Student: A tryptophan sits on a strand at this site, with leucines and a phenylalanine on nearby helices. What protein is this?

Tutor: The target is the putative esterase/MT1895 from Rhodobacterales, possibly just one domain of it. Every structure and binding outcome we discuss is computed, not measured.

Student: Here is the target sequence: MTDQAPALDAQQTATGFNLAQGFEATEWTPGQARGRVTIRPEHLNSQGIVHGGVYCAFLDFASGLCGTCPDETDTPDRCMTLSLTTNFLAPATGGTLTVTAQRTGGGRSIYYAEARITDETGRTLATSLGTFKYIRARD

And here is the starting design, a 69-residue minibinder: GPDEEARAIFEEVVARMKKMDQADRERLVQALVQSQDRGMVYRVYKLANASPDPTAQELARIILVLLGN

A model of the two together, with the target as the first chain:
Amino acid sequence: MTDQAPALDAQQTATGFNLAQGFEATEWTPGQARGRVTIRPEHLNSQGIVHGGVYCAFLDFASGLCGTCPDETDTPDRCMTLSLTTNFLAPATGGTLTVTAQRTGGGRSIYYAEARITDETGRTLATSLGTFKYIRARD
Amino acid sequence: GPDEEARAIFEEVVARMKKMDQADRERLVQALVQSQDRGMVYRVYKLANASPDPTAQELARIILVLLGN
């Protein structure tokens, strides 16, 4: 009896990537985002440090949020990452990491964001500069 | 109108979430985000974020994660 699951085609699909990583958003205001993740063994590479891909995903997560929070009159937009230039500055082995991101410029079609990851001591672990395309319905 | 529709969705989703474990809650909210336009998702998020109900707060948290890249 399968006719009772009509609107949830993705019901057999695993949860989304950000949820699976345990990313959380702790601030979302126009031009700003903050998030957090508690490191689990699945985040580590074979050397026992946080995988660089996890840093990239976490930076991208917050960068996407910071430029897409609606202000007064806007319907929220989606975005697509065009570039995300990342510097890996220090390793992490555990604990809770924080990401902060802010929109630094842009217009109707494209925005720019910078982001950084810090550990519990405030040490900067990674930074990024990114370019993002707004996805909008146009007349 | 769309405010009334968002309230109906919000109330129904919260009521269903109260009967679910965490994994099922996440699947439900992902389906909501995939099935509704961004404006409706945002309206539901605002209702959830403003509610003192712990389940509504969880709805808001999951929506916000799904809105990120």
């Amino acid at each position: 009896m399968t006719d009772q699951a009509p609107a949830l085609d993705a019901q057999q699909t695993a949860t989304g990537f950000n949820l699976a990583q345990g990313f959380e958003a702790t601030e979302w205001t126009p031009g700003q985002a903050r998030g957090r993740v508690t490191i689990r063994p699945e985040h580590l590479n074979s050397q026992g440090i946080v995988h660089g891909g996890v840093y990239c995903a976490f930076l991208d997560f917050a960068s996407g949020l910071c430029g897409t929070c609606p202000d007064e009159t806007d319907t929220p937009d989606r975005c697509m990452t065009l570039s995300l230039t990342t510097n890996f500055l220090a390793p992490a082995t555990g604990g809770t990491l924080t990401v902060t991101a802010q929109r630094t410029g842009g217009g109707r079609s494209i925005y720019y964001a910078e982001a950084r990851i810090t550990d519990e001591t405030g040490r900067t672990l990674a930074t990024s500069l990114g370019t993002f395309k707004y996805i909008r319905a146009r007349d | 109108g769309p405010d009334e529709e968002a309230r109906a969705i919000f109330e129904e989703v919260v009521a269903r979430m109260k009967k679910m474990d965490q994994a099922d809650r996440e699947r439900l909210v992902q389906a909501l985000v995939q099935s509704q336009d961004r404006g409706m998702v945002y309206r539901v998020y605002k209702l959830a974020n403003a509610s003192p109900d712990p389940t509504a707060q969880e709805l808001a948290r999951i929506i916000l994660v799904l809105l990120g890249n």

Each step changes the incumbent, the best design so far, and is compared with it. What does p.Leu66Glu do?

Tutor: It is predicted to destabilize the complex greatly. Binder Leu66, in helix 4, rests against target Leu19. Glutamate still reaches that leucine, but probably pays for bringing a charge onto a greasy surface. The starting design stays.

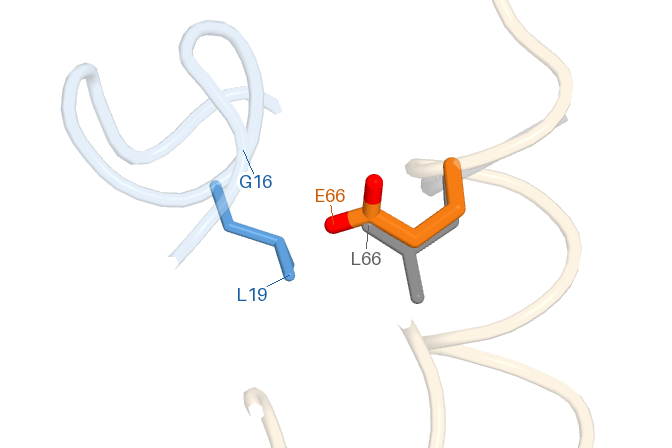
Close-up of p.Leu66Glu, with the old side chain gray, the new one orange, and target Gly16 and Leu19 blue. These views use one predicted model apiece and draw its polar contacts as dashes; only those that persist from model to model count as bonds in the text.

Student: What about p.Arg38Leu, p.Leu64Phe, p.Leu67Arg and p.Asn69Ser together?

Tutor: A large destabilization is predicted, and no reliable binding arrangement emerges. In the incumbent, Arg38 of helix 3 lies along target Pro76 and Arg78, while Leu64 and Leu67 of helix 4 meet target Trp28. Extra bulk or charge could disturb that packing, but the changes cannot be judged separately here.

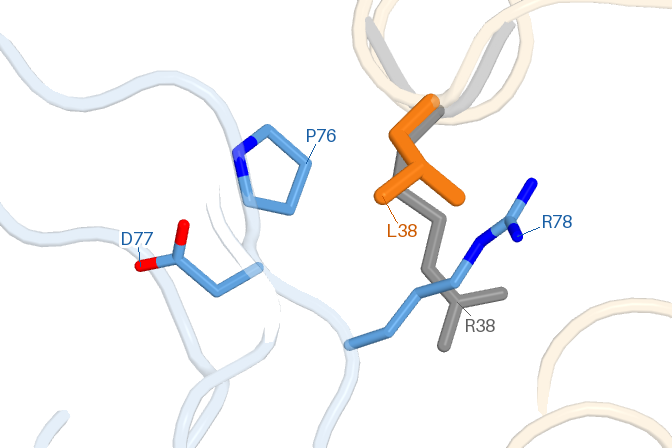
Close-up of p.Arg38Leu laid onto the earlier pose, with target Pro76, Asp77 and Arg78.

Student: And p.Arg27Gly, p.Arg38Ile, p.Leu64Tyr and p.Asn69Gln?

Tutor: These are expected to destabilize the complex severely, leaving its geometry uncertain. Glycine may loosen binder helix 2, and tyrosine may crowd the spot where Leu64 meets target Ala25 and Trp28. Replacing Arg38 removes a positive charge near target Arg78, but any benefit is hidden.

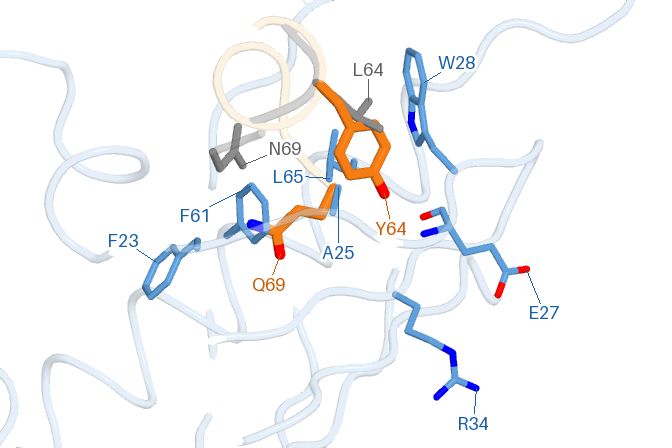
Close-up of p.Asn69Gln and p.Leu64Tyr laid onto the earlier pose, with target residues including Ala25, Trp28, Phe61 and Leu65.

Student: How does p.Met40Ala fare?

Tutor: Predicted stability is essentially unchanged. Neither side chain at this position in binder helix 3 keeps a consistent hold on the target, so there seems little to lose. The incumbent keeps methionine.

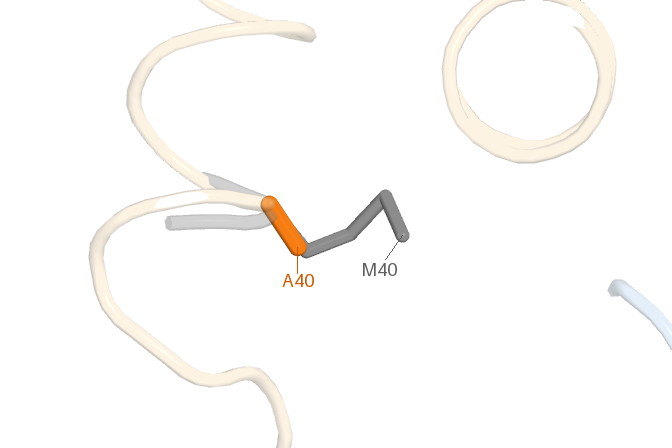
Close-up of p.Met40Ala, with no target residue near enough to be drawn.

Student: What follows from p.Glu12Asp?

Tutor: It is predicted neither to stabilize nor to destabilize the complex. Binder Glu12, in helix 1, makes no lasting contact, and aspartate keeps the charge while only grazing target Ala5. The change is not retained.

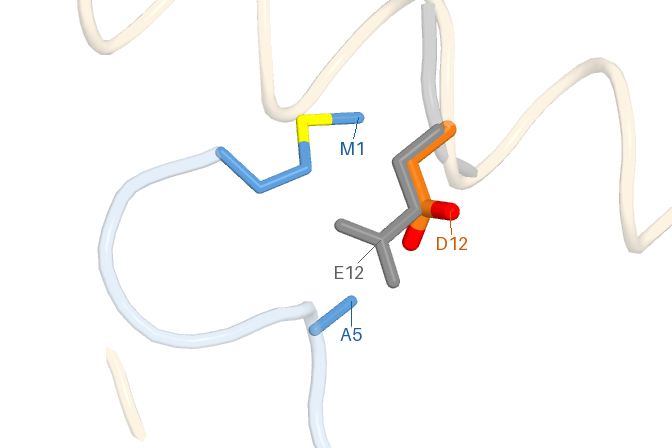
Close-up of p.Glu12Asp, with target Met1 and Ala5.

Student: Suppose we combine p.Arg16Ile, p.Gln34Leu, p.Arg61Phe and p.Leu66Ile.

Tutor: The complex is predicted to be strongly destabilized, with no dependable placement of the binder. Its Arg16 and Arg61 only brush target Leu8 and Glu24, and Gln34 has no regular partner. Isoleucine's branching might spoil the fit of position 66 against target Leu19, though trading three polar residues for greasy ones could also matter.

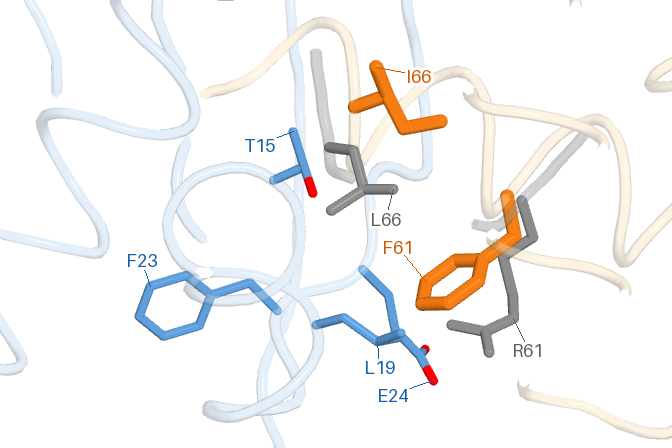
Close-up of p.Arg61Phe and p.Leu66Ile, with target Thr15, Leu19, Phe23 and Glu24.

Student: What does p.Asn69Ser do alone?

Tutor: By itself it is predicted to destabilize the complex sharply. Asn69, the binder's last residue, hydrogen-bonds to target Thr81, sits against target Asp60 and Gly64, and bonds through its backbone to target Asn18. Serine may be too short to fill that role, although its position cannot be trusted. This change might also account for the earlier combination containing it.

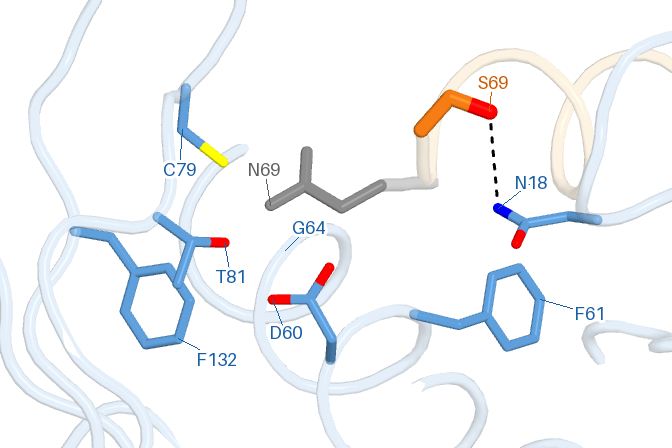
Close-up of p.Asn69Ser, with target residues including Asn18, Asp60, Gly64 and Thr81.

Student: And p.Tyr45Phe?

Tutor: The prediction shows no real shift in stability. Either ring, projecting from binder helix 3, leans on target Trp28, which suggests the hydroxyl adds little. Tyrosine stays.

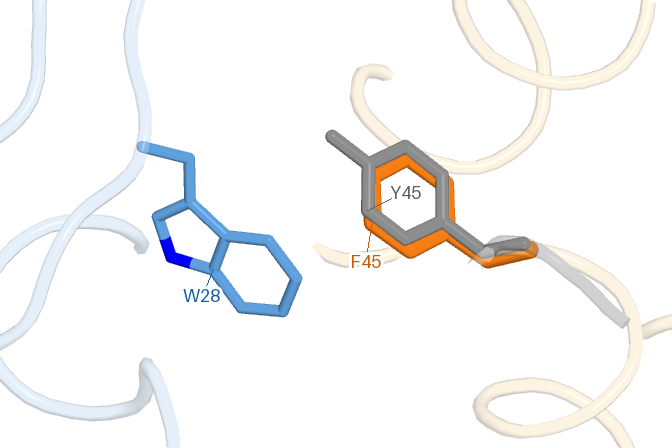
Close-up of p.Tyr45Phe, with target Trp28.

Student: What about p.Arg7Gln, p.Ala31Glu, p.Leu64Val and p.Gly68Ala together?

Tutor: They are predicted to stabilize the complex, and this variant becomes the incumbent. Binder Val64 keeps target Ala25 and Trp28 and adds Leu65. Ala68 gives up glycine's backbone hydrogen bond to target Asn18 but nestles against target Phe61 and Leu65. Binder position 7 stays clear of the target, and position 31 loses its contact with target Leu8.

Closer nonpolar packing, plus alanine's preference for helices, may explain the gain, though no single change can be credited. It comes despite binder Arg61 approaching the like-charged target Arg36, and despite Asn69 losing target Asp60, Gly64 and Thr81. Those asparagine contacts are therefore not essential in every setting.

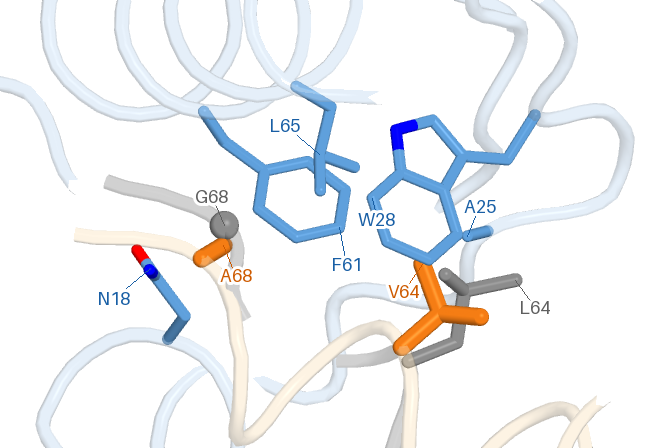
Close-up of p.Leu64Val and p.Gly68Ala, with target Asn18, Ala25, Trp28, Phe61 and Leu65.

Student: From that incumbent, what does p.Val64Trp do?

Tutor: It is predicted to destabilize the complex drastically, and the binder finds no convincing seat. Valine fits among target Ala25, Trp28 and Leu65, where an indole ring probably lacks room. That would agree with the earlier combinations carrying phenylalanine or tyrosine here.

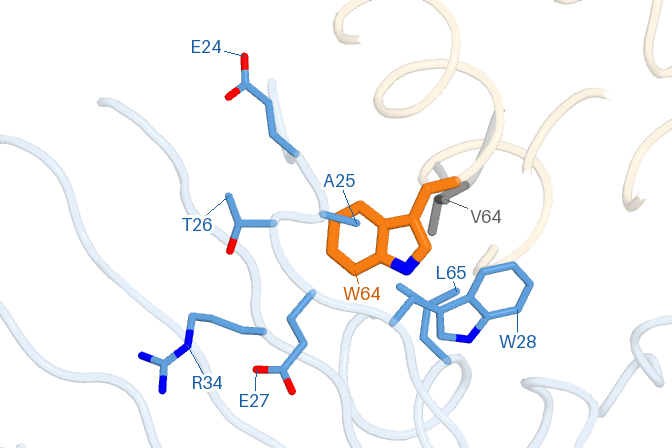
Close-up of p.Val64Trp laid onto the earlier pose, with target residues including Ala25, Trp28 and Leu65.

Student: And p.Ala68Lys?

Tutor: Here the prediction is a heavily destabilized complex of uncertain shape. Alanine's methyl group tucks against target Phe61 and Leu65. Lysine is long and charged, so it plausibly suits neither the space nor its oily lining. Alanine stays.

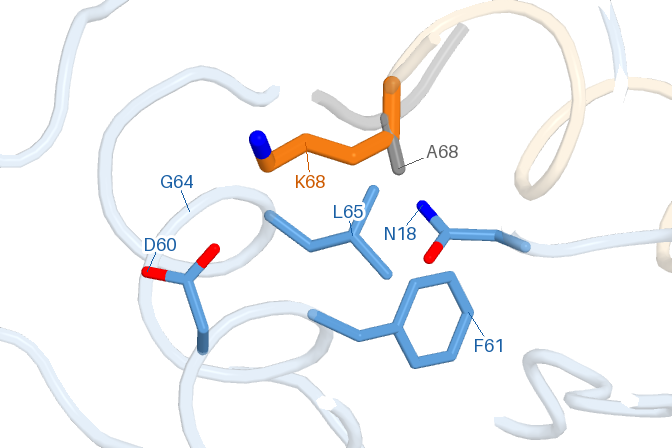
Close-up of p.Ala68Lys, with target residues including Asn18, Phe61 and Leu65.

Student: How do p.Glu31Asp, p.Tyr45Lys, p.Ile62Ala and p.Val64Ile fare as a set?

Tutor: They are predicted to destabilize the complex markedly, with no trustworthy model of the new contacts. Lysine removes a ring from beside target Trp28, and alanine shortens the helix 4 side chain covering target Leu19. Either could be costly, so this says little about the milder changes at binder positions 31 and 64.

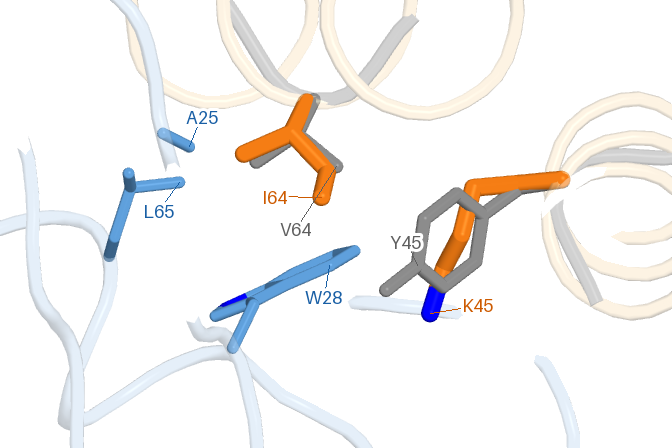
Close-up of p.Val64Ile and p.Tyr45Lys laid onto the earlier pose, with target Ala25, Trp28 and Leu65.

Student: What of p.Glu26Gln, p.Arg27Phe, p.Arg38Lys and p.Gly39Phe?

Tutor: A major destabilization is expected, and the docking becomes unreliable. Binder Glu26 touches target Leu19, while Arg38 now hydrogen-bonds to the backbone of target Pro76, a bond lysine might not reproduce. Binder Gly39 skims target Asp74 and Thr75, where a ring could collide. The cause remains unresolved.

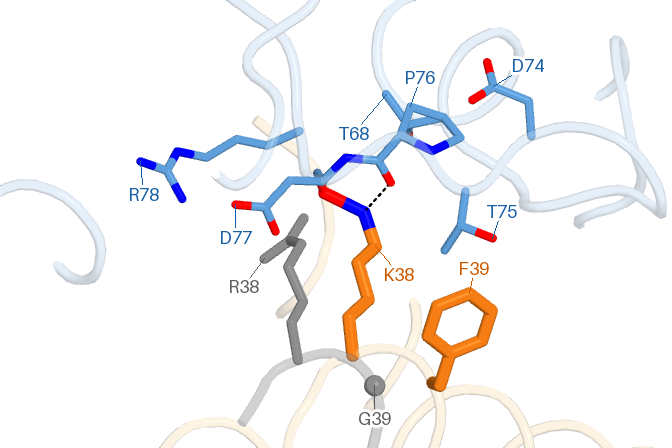
Close-up of p.Arg38Lys and p.Gly39Phe, with target residues including Asp74, Thr75, Pro76 and Arg78.

Student: What happens with p.Val65Gln?

Tutor: The complex is predicted to be destabilized by a wide margin. Val65, in binder helix 4, is surrounded by target Asn18, Leu19, Glu24 and Phe61. Glutamine yields no credible bound structure, perhaps because it is longer and its amide would be buried without suitable partners.

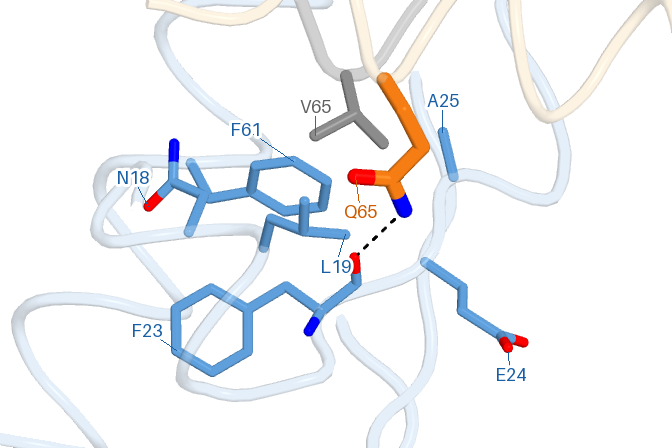
Close-up of p.Val65Gln, with target residues including Asn18, Leu19, Glu24 and Phe61.

Student: And p.Arg27Pro?

Tutor: It is predicted to destabilize the complex substantially. Contacts do not explain this, since neither residue holds the target consistently here. Proline lacks the backbone NH that a helix uses for hydrogen bonding, so it probably distorts binder helix 2.

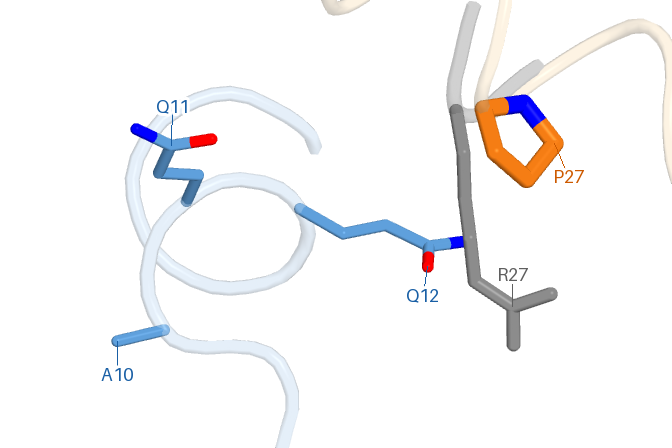
Close-up of p.Arg27Pro, with target Ala10, Gln11 and Gln12.

Student: Suppose we make p.Arg43Glu, p.Tyr45Phe, p.Ile62Tyr and p.Leu67Val.

Tutor: Together they are predicted to destabilize the complex profoundly, leaving the binder's placement in doubt. Its Arg43, in helix 3, forms a salt bridge with target Asp74, which glutamate would tend to repel. Tyr62 could crowd target Leu19, and Val67 might fall short of target Trp28. The phenylalanine was neutral alone in the starting design, making it the least likely cause.

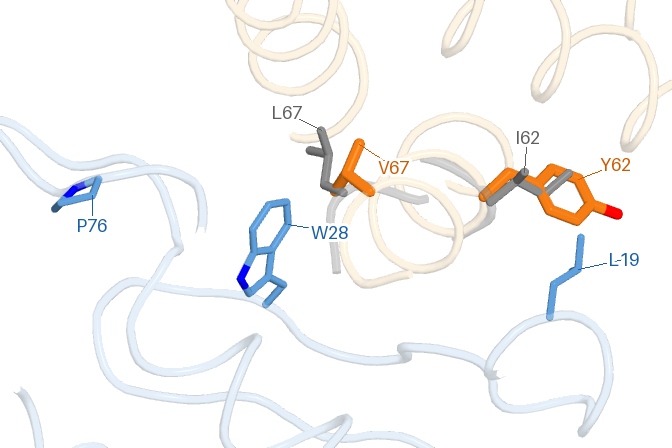
Close-up of p.Leu67Val and p.Ile62Tyr, with target Leu19, Trp28 and Pro76.

Student: What does p.Gln30Ala do?

Tutor: The change is predicted to stabilize the complex, giving a new incumbent. Gln30, in binder helix 2, only flirts with the target loop from Ala14 to Gly16, whereas alanine settles against Thr15. A small, helix-friendly residue may let the surfaces close up. Binder Arg61 also no longer lies near target Arg36, which may ease repulsion.

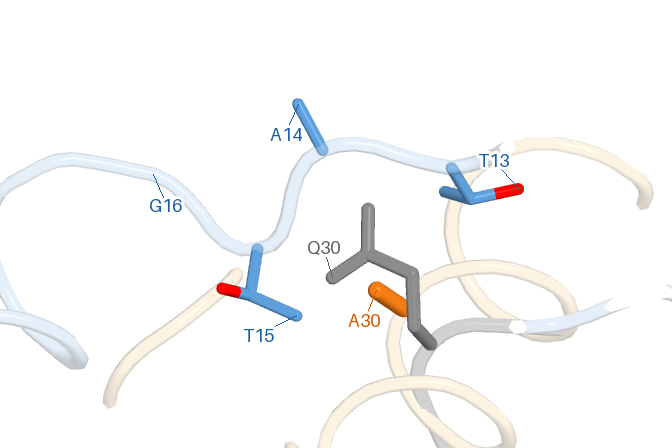
Close-up of p.Gln30Ala, with target Thr13, Ala14, Thr15 and Gly16.

Student: And p.Glu31Arg?

Tutor: Predicted stability stays about level. Binder Glu31, in helix 2, lightly brushes target Leu8 and Thr13, and arginine brushes Gln12 instead. Charge seems to matter little at this edge, and glutamate remains.

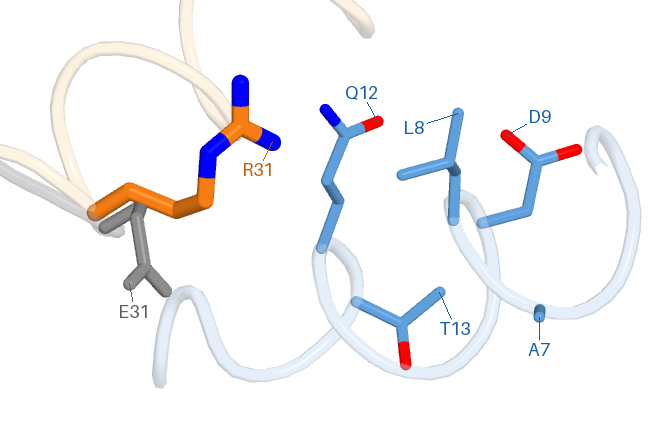
Close-up of p.Glu31Arg, with target residues including Leu8, Gln12 and Thr13.

Student: What about p.Val65Tyr?

Tutor: It is predicted to destabilize the complex severely, with no well-defined bound arrangement. A phenol ring probably overfills valine's niche among target Asn18, Leu19, Glu24 and Phe61. Like glutamine, it is both larger and more polar than valine, so size and polarity cannot be disentangled.

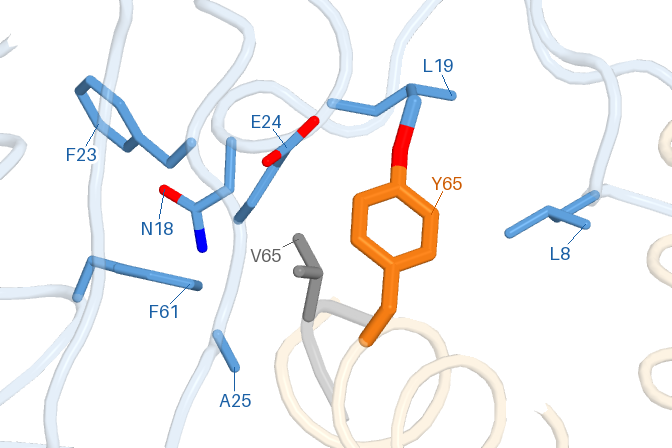
Close-up of p.Val65Tyr, with target residues including Asn18, Leu19, Glu24 and Phe61.

Student: Which design comes out best overall?

Tutor: The one carrying p.Arg7Gln, p.Gln30Ala, p.Ala31Glu, p.Leu64Val and p.Gly68Ala. Its complex is predicted to be far more stable than the starting one, and its interface is modelled with confidence.

Its sequence is: GPDEEAQAIFEEVVARMKKMDQADRERLVAELVQSQDRGMVYRVYKLANASPDPTAQELARIIVVLLAN

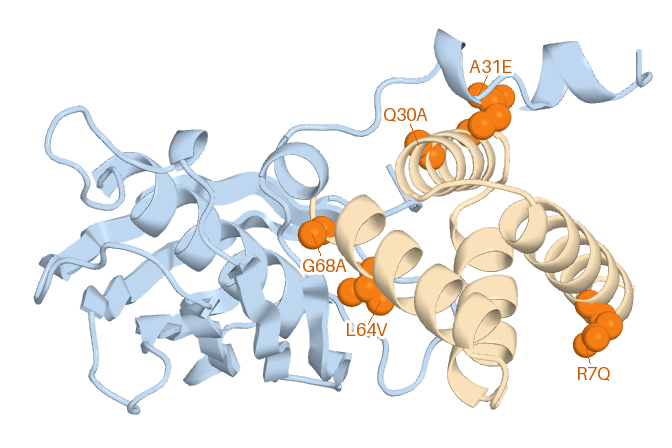
The whole final complex, with the target pale blue, the binder pale orange, and side chains that differ from the start as orange spheres.

Student: So what does this target want from a binder?

Tutor: The predictions favor a closely fitted nonpolar face on helix 4. Compact Val64, Val65 and Ala68 suit the surface formed by target Leu19, Ala25, Trp28, Phe61 and Leu65, while binder Ile62 and Leu66 cover Leu19. Target Trp28 is also flanked by binder Leu67, Tyr42 and a ring at 45, either tyrosine or phenylalanine. Alanine is favored at binder position 30, against target Thr15.

The preferred model also keeps binder Arg38 bonded to the backbone of target Pro76, and Arg43 paired with target Asp74, though neither is tested alone. Binder positions 12, 31 and 40 tolerate the changes tried.

The predictions argue against large rings at binder positions 64 and 65, glutamine at 65, glutamate at 66, lysine at 68, proline at 27 and, at least in the starting design, serine at 69.